Client: My target is a nuclear transport factor 2 family protein from Phaeobacter piscinae: MTNTELVRTWLKAVWEKGDLDAIDRLLSPTVILVGVSSPYLEPGVSHRDVAEALQNLLGPRRISITHIIEQGFWVSARVVFHLKKTSNGREFDAPAQLLARVENDKFAEFYSTMDYLEIVQNLGLVPEDAFYVLLTKHKLVWV

The starting design is a 94-residue minibinder: SKEAERKHSQLQYAALAQTARNIDEENANDNQREFLRDFEELRKLYYKIIEDPNASDEEWDEFRERVEALIKKMRGAIKWQKEGNPNDVEDYPF

How does it sit?

Consultant: All the structures and binding outcomes here come from computation, not measurement. The binder's first helix lies along target Y40, E42, D49 and V50, and its second meets target P43. Its strand, residues 78 to 82, pairs with the target's final strand through backbone hydrogen bonds. Binder I23, Q32, F35, M74, A77 and I78 surround target W142. This design is our initial parent sequence, and a mutant replaces the parent only if it ranks higher.

Client: How would A15→R with I23→L change the binder's engagement with the target?

Consultant: It weakens predicted engagement, so neither is kept. Binder A15 rests against target Y40, whereas the long, charged arginine only grazes it. L23 meets target W142 as isoleucine does, and binder T19 reaches that ring while A77 loses it. The arginine may fit poorly, but the mutations aren't tested separately.

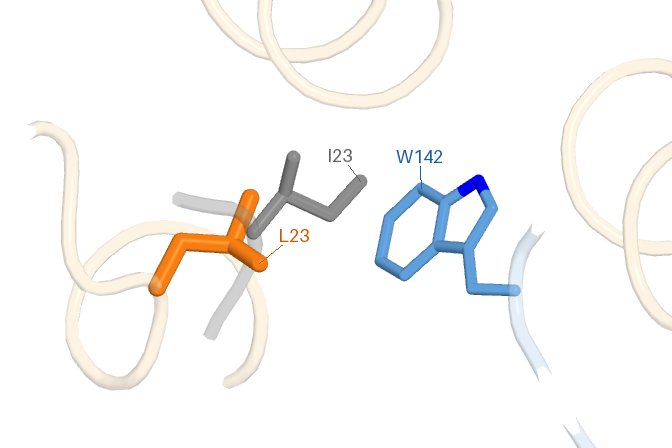
Binder I23→L beside target W142, with the old side chain gray, the new one orange and the target blue. Each close-up shows one of several predicted models, with close polar atoms joined by dashes; the description keeps to bonds found in a majority of the models.

Client: Any binding penalty from I78→W with Q81→R?

Consultant: None is predicted, and no bonus either, so the parent sequence stays. On the binder's strand, W78 adds target V141 to its contacts with L140 and W142. R81 keeps the backbone hydrogen bond to target K139 but brings a positive charge near that lysine, which might offset any gain.

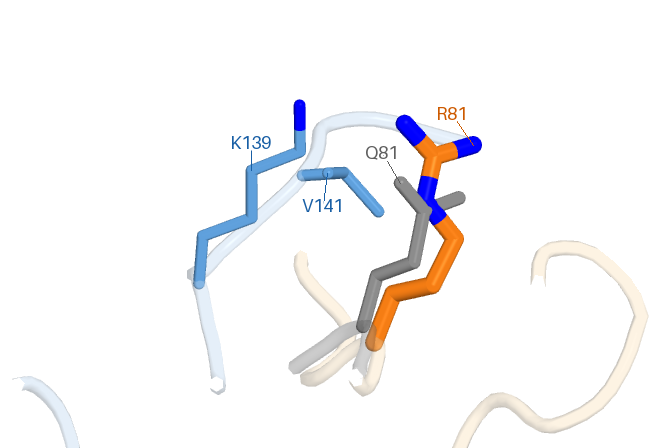
Binder Q81→R with target K139 and V141.

Client: Tell me whether A17→P, K82→E and F94→Y together affect binding.

Consultant: They don't appear to in the model. Binder P17 still touches target E42, E82 still touches target H138 despite the reversed charge, and the terminal Y94 only brushes target P127. Binder R21 loses its salt bridge to target E42 while Y47 gains a hydrogen bond there, possibly compensating.

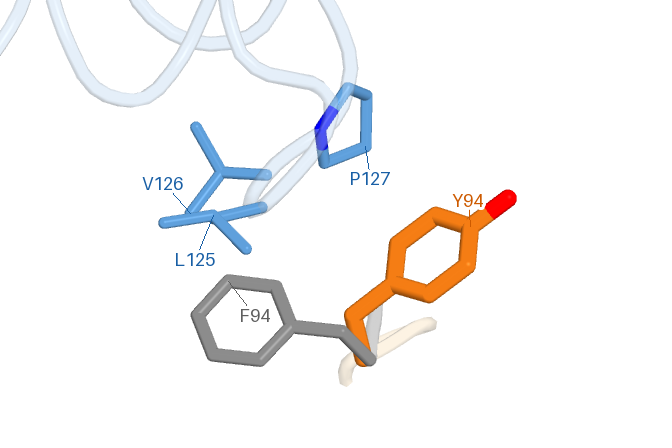
Binder F94→Y with target L125, V126 and P127.

Client: Does N31→Q with Q81→S make a better or a worse binder?

Consultant: Neither; predicted binding stays comparable. In the binder's second helix, Q31 trades a hydrogen bond to the backbone of target V143 for simple contact. S81 retains both the backbone bond to target K139 and the contact with V141, suggesting that strand pairing needs no long side chain here.

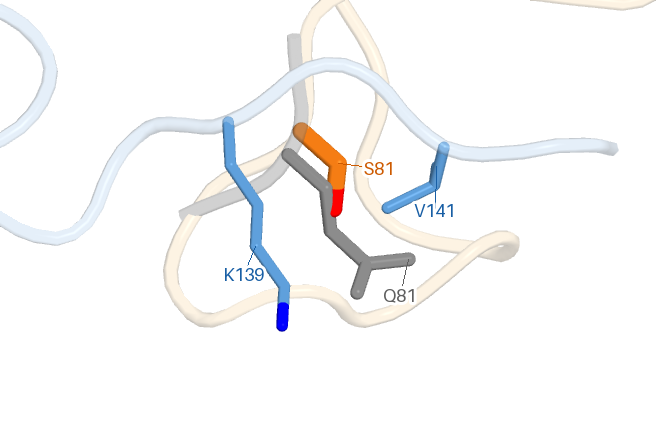
Binder Q81→S with target K139 and V141.

Client: How would P93→Y with F94→I change engagement?

Consultant: It leaves modelled engagement unchanged. At the binder's tail, position 93 loses its faint touch on target P127, and I94 merely skims target L125 and V126. Neither finds a steady partner.

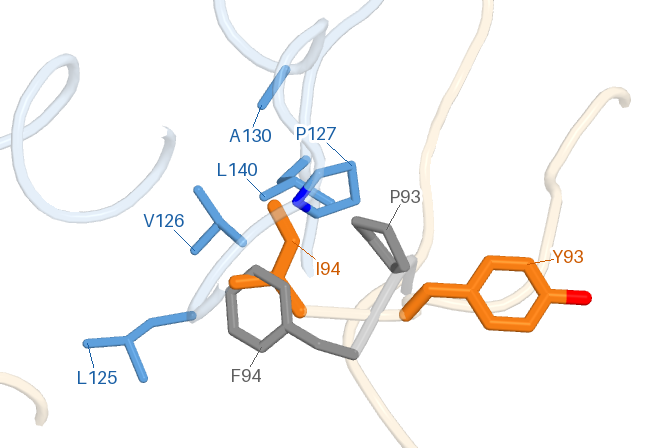
Binder P93→Y and F94→I with target L125, V126, P127, A130 and L140.

Client: Is there a binding penalty from I50→L, K79→R and E83→Q?

Consultant: No penalty is expected, nor any bonus. Binder L50 preserves the hydrophobic contact with target P43, and R79 keeps both its backbone bond to target V141 and its contact with V143. Just past the strand, Q83 extends from target K137 to H138 and K139, but a wider footprint brings no evident benefit here.

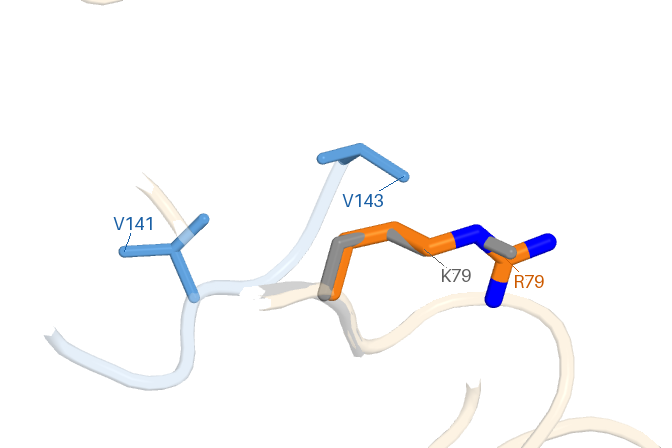
Binder K79→R with target V141 and V143.

Client: Tell me whether M74→V with I78→R affects binding.

Consultant: It seems to: predicted binding weakens. Binder V74 still touches target W142, and R78 still touches L140 and W142. However, valine is shorter than methionine, and arginine puts a charge against hydrophobic side chains; either could be costly. The binder's first helix also loses contacts with target Y40 and V50.

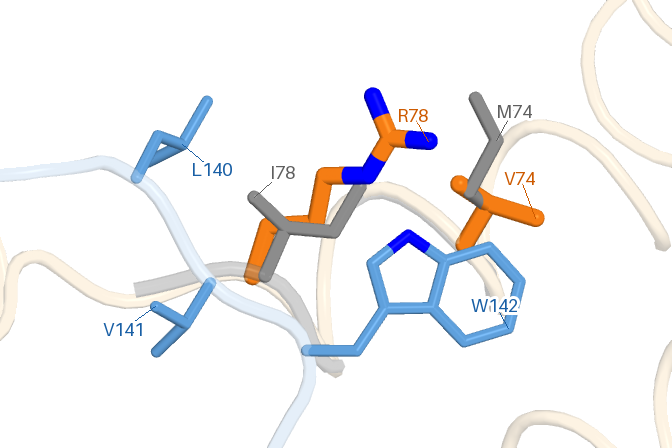
Binder M74→V and I78→R with target L140, V141 and W142.

Client: Would A14→L with I50→L give a better or a worse binder?

Consultant: Neither, by prediction. In the first helix, the bulkier L14 meets target L41 and E42 instead of Y40, and L50 stays against target P43. Binder L11 gains target A53, while other contacts with target P39 and Y40 disappear. It looks like an even exchange.

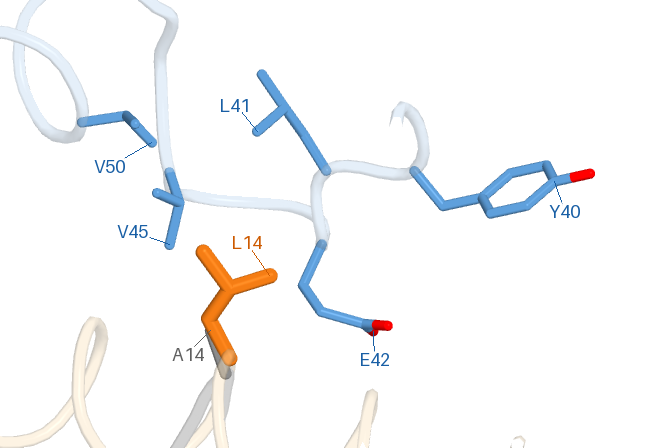
Binder A14→L with target Y40, L41, E42, V45 and V50.

Client: What would K82→R with Y92→W do to engagement?

Consultant: Computed engagement is unchanged. Binder R82 keeps lysine's charge and its contact with target H138. In the tail, W92 reaches target L140, where tyrosine has no steady partner. That hydrophobic pairing looks reasonable, but doesn't displace the parent sequence.

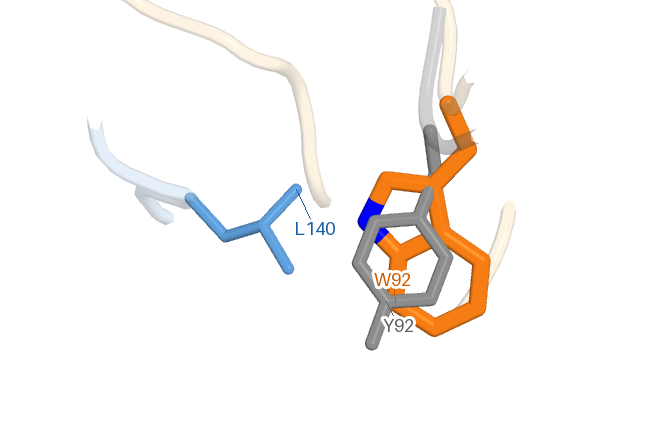
Binder Y92→W with target L140.

Client: Any binding penalty from T19→L, N29→S and I50→M?

Consultant: The predictions show neither penalty nor bonus. Binder L19 loses threonine's light touch on target W142. In the loop, S29 preserves the hydrogen bond to that residue's backbone and adds contact with target V143. M50 only grazes target P43 and G44, and the first helix loses its bond to G44 and some contact with Y40, apparently tolerably.

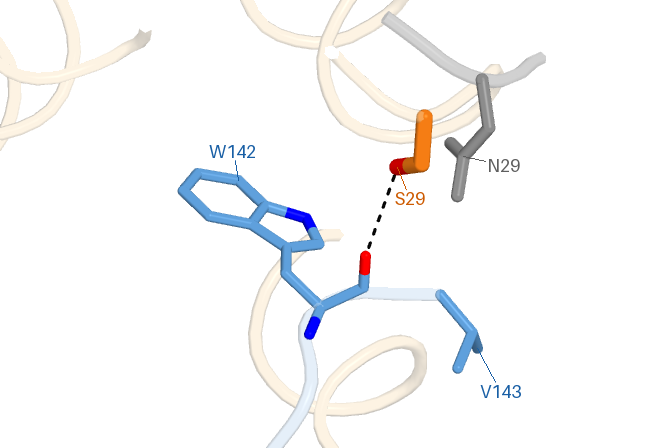
Binder N29→S with target W142 and V143.

Client: Do A14→S, Q81→R and E83→Y together affect binding?

Consultant: They seem to: predicted binding improves, and this becomes the parent sequence. Binder S14 meets target E42 instead of Y40, and R81 adds target V143. Y83 keeps the backbone bond to target K137 and spreads over H138 and K139, although the first helix loses contacts with target P39 and Y40. Glutamine at 83 reaches the same residues without a gain, so perhaps the broad aromatic ring fits better, but no single mutation can take the credit.

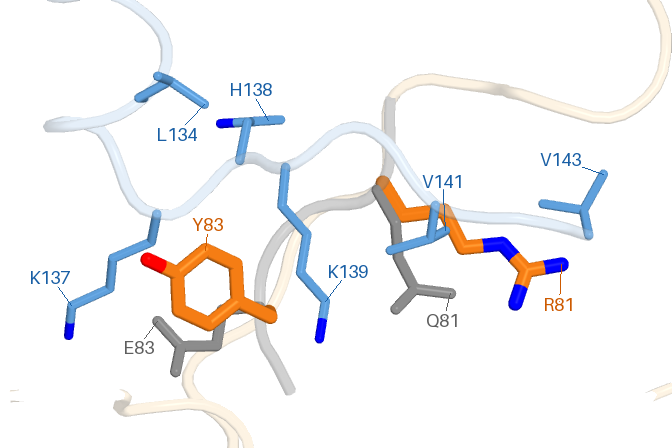
Binder Q81→R and E83→Y with target L134, K137, H138, K139, V141 and V143.

Client: Could you assess whether A77→Q with I78→W makes a better or a worse binder?

Consultant: A better binder, as modelled, and both join the parent sequence. At the end of the third helix, Q77 keeps the backbone bond to target V143 and adds a hydrogen bond to W142, which alanine's side chain cannot make. W78 lays a larger hydrophobic surface against target L140 and W142, and binder T19 also settles against W142. The earlier W78 mutant shows no gain, so Q77 or the combination may be responsible.

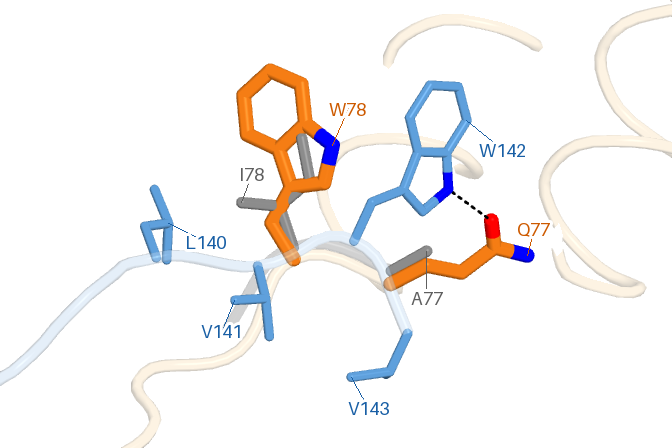
Binder A77→Q and I78→W with target L140, V141, W142 and V143.

Client: How would Y13→F with K82→R change engagement?

Consultant: It leaves predicted engagement about level. Binder F13 still lies against target E42, suggesting that the tyrosine hydroxyl is dispensable, and binder Y47 gains a hydrogen bond to that glutamate. R82 again meets target H138 as lysine does.

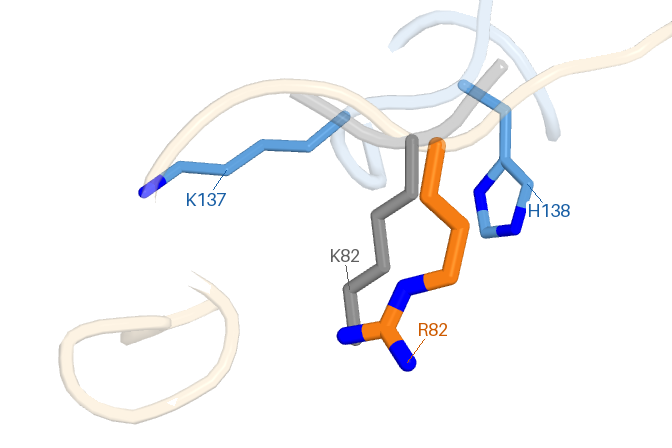
Binder K82→R with target K137 and H138.

Client: Any binding penalty from I23→L with R75→L?

Consultant: None; it's a predicted bonus, and both are carried forward. Binder L23 touches target W142 just as isoleucine does, and position 75, in the third helix, has no steady target contact before or after. The contacts don't explain the gain. It does suggest that leucine at 23 isn't inherently harmful, despite the earlier result alongside A15→R.

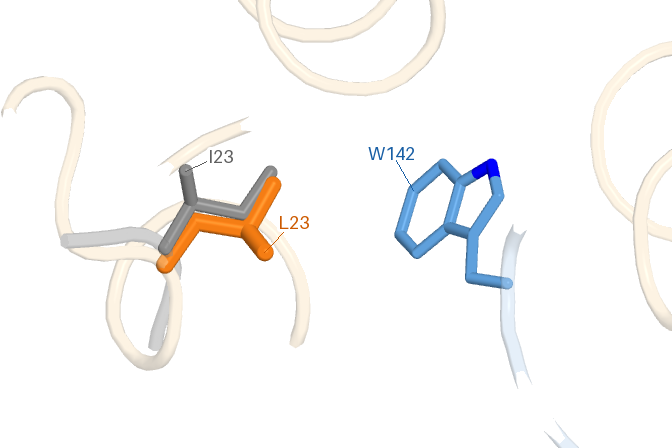
Binder I23→L with target W142.

Client: Tell me whether K7→H with K82→L affects binding.

Consultant: It seems to: modelled binding weakens, so both are dropped. Binder K7 forms a salt bridge with target D49, which the shorter, mostly neutral histidine hardly reaches. L82 keeps target H138 and adds K137, and new contacts elsewhere don't make up the loss. Since position 82 tolerates even a charge reversal, the salt bridge is the likelier cause, though leucine could contribute.

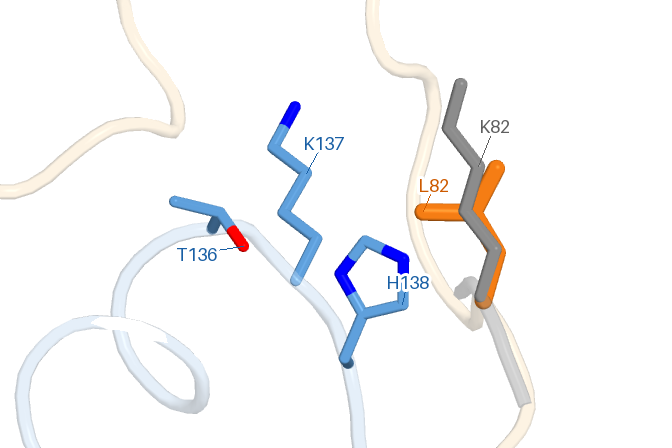
Binder K82→L with target T136, K137 and H138.

Client: Does F35→I with D91→E make a better or a worse binder?

Consultant: A worse binder, by prediction. In the second helix, I35 still touches target W142, but replaces a flat aromatic ring with a smaller, branched side chain. Binder position 91 has no steady target contact either way, so I suspect a poorer fit around the tryptophan.

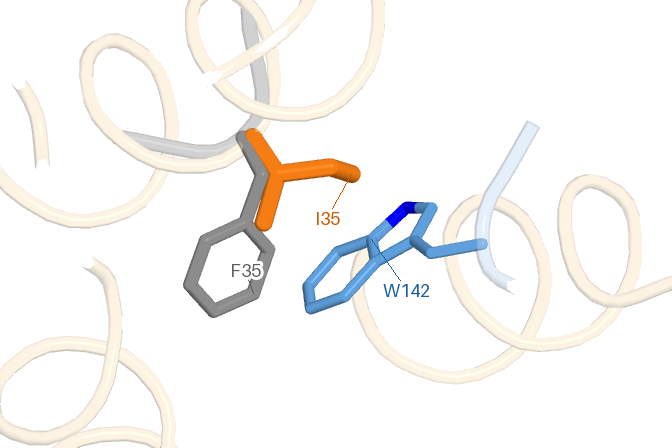
Binder F35→I with target W142.

Client: How would S14→N with R21→V change engagement?

Consultant: Expected engagement stays about the same. Binder N14 hydrogen-bonds to the backbone of target E42 and touches V45, while V21 gives up the salt bridge to E42. Binder Y13 and Y47 both gain hydrogen bonds to that glutamate, plausibly filling in for arginine.

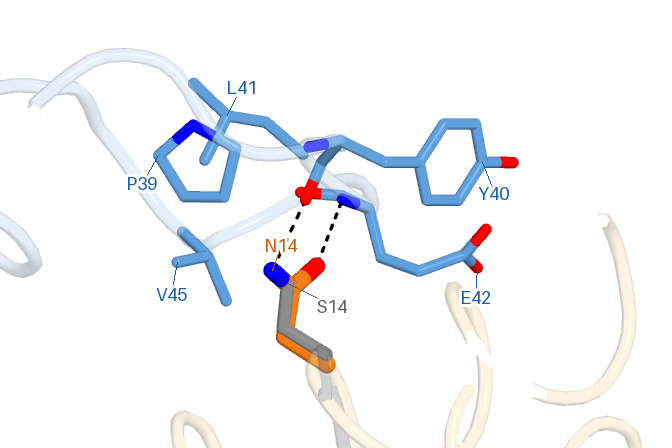
Binder S14→N with target P39, Y40, L41, E42 and V45.

Client: Any binding penalty from L23→I, K79→W and W80→Q?

Consultant: Yes, a large predicted penalty. Binder I23 still meets target W142, but the strand pairing comes apart. W79 touches target L140 and loses the backbone bond to V141. Q80 touches target V143, abandoning the L134, H138, K139 and L140 patch that tryptophan covers. Binder R81 and Y83 lose their backbone bonds too. Removing W80 probably unseats the strand, though the bulk added at 79 could share the blame.

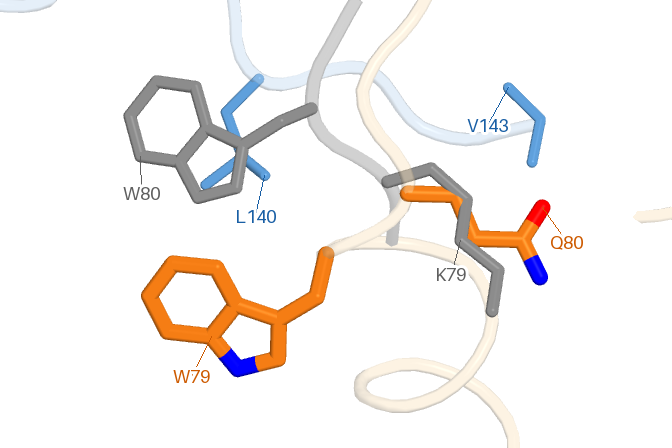
Binder K79→W and W80→Q with target L140 and V143, the old binder overlaid on the new pose.

Client: Which design comes out best overall?

Consultant: The parent sequence carrying A14→S, I23→L, R75→L, A77→Q, I78→W, Q81→R and E83→Y. Its predicted binding is far better than the starting design's, and its interface is modelled with confidence.

Its sequence is: SKEAERKHSQLQYSALAQTARNLDEENANDNQREFLRDFEELRKLYYKIIEDPNASDEEWDEFRERVEALIKKMLGQWKWRKYGNPNDVEDYPF

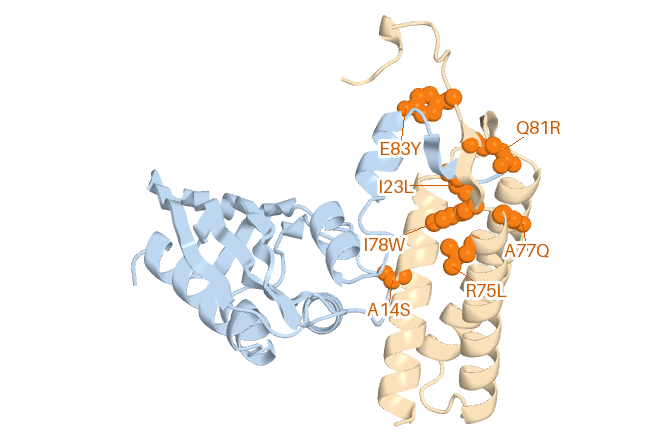
The whole final complex, with the target pale blue, the binder pale orange and the side chains that differ from the start as orange spheres.

Client: So what does this target want from a binder?

Consultant: The predictions favor backbone pairing along target K137 to V143, through binder positions 77, 79, 81 and 83, with tryptophan at 80 covering the patch around target L134 and L140. Around target W142, they favor aromatic or hydrophobic side chains at binder 23, 35, 74 and 78, plus a hydrogen-bonding glutamine at 77. They also favor a positive charge at binder 7 facing target D49, and the best design has tyrosine at 83 across target K137 to K139. Binder 14, 50, 81, 82 and the tail accept varied side chains, and target E42 accepts different polar partners.

Because the mutations come in groups, the warnings are inferences. Above all, avoid replacing binder W80 while adding bulk at 79. Be wary also of shrinking F35 or M74, putting arginine at 15 or 78, or giving up the salt bridge from K7.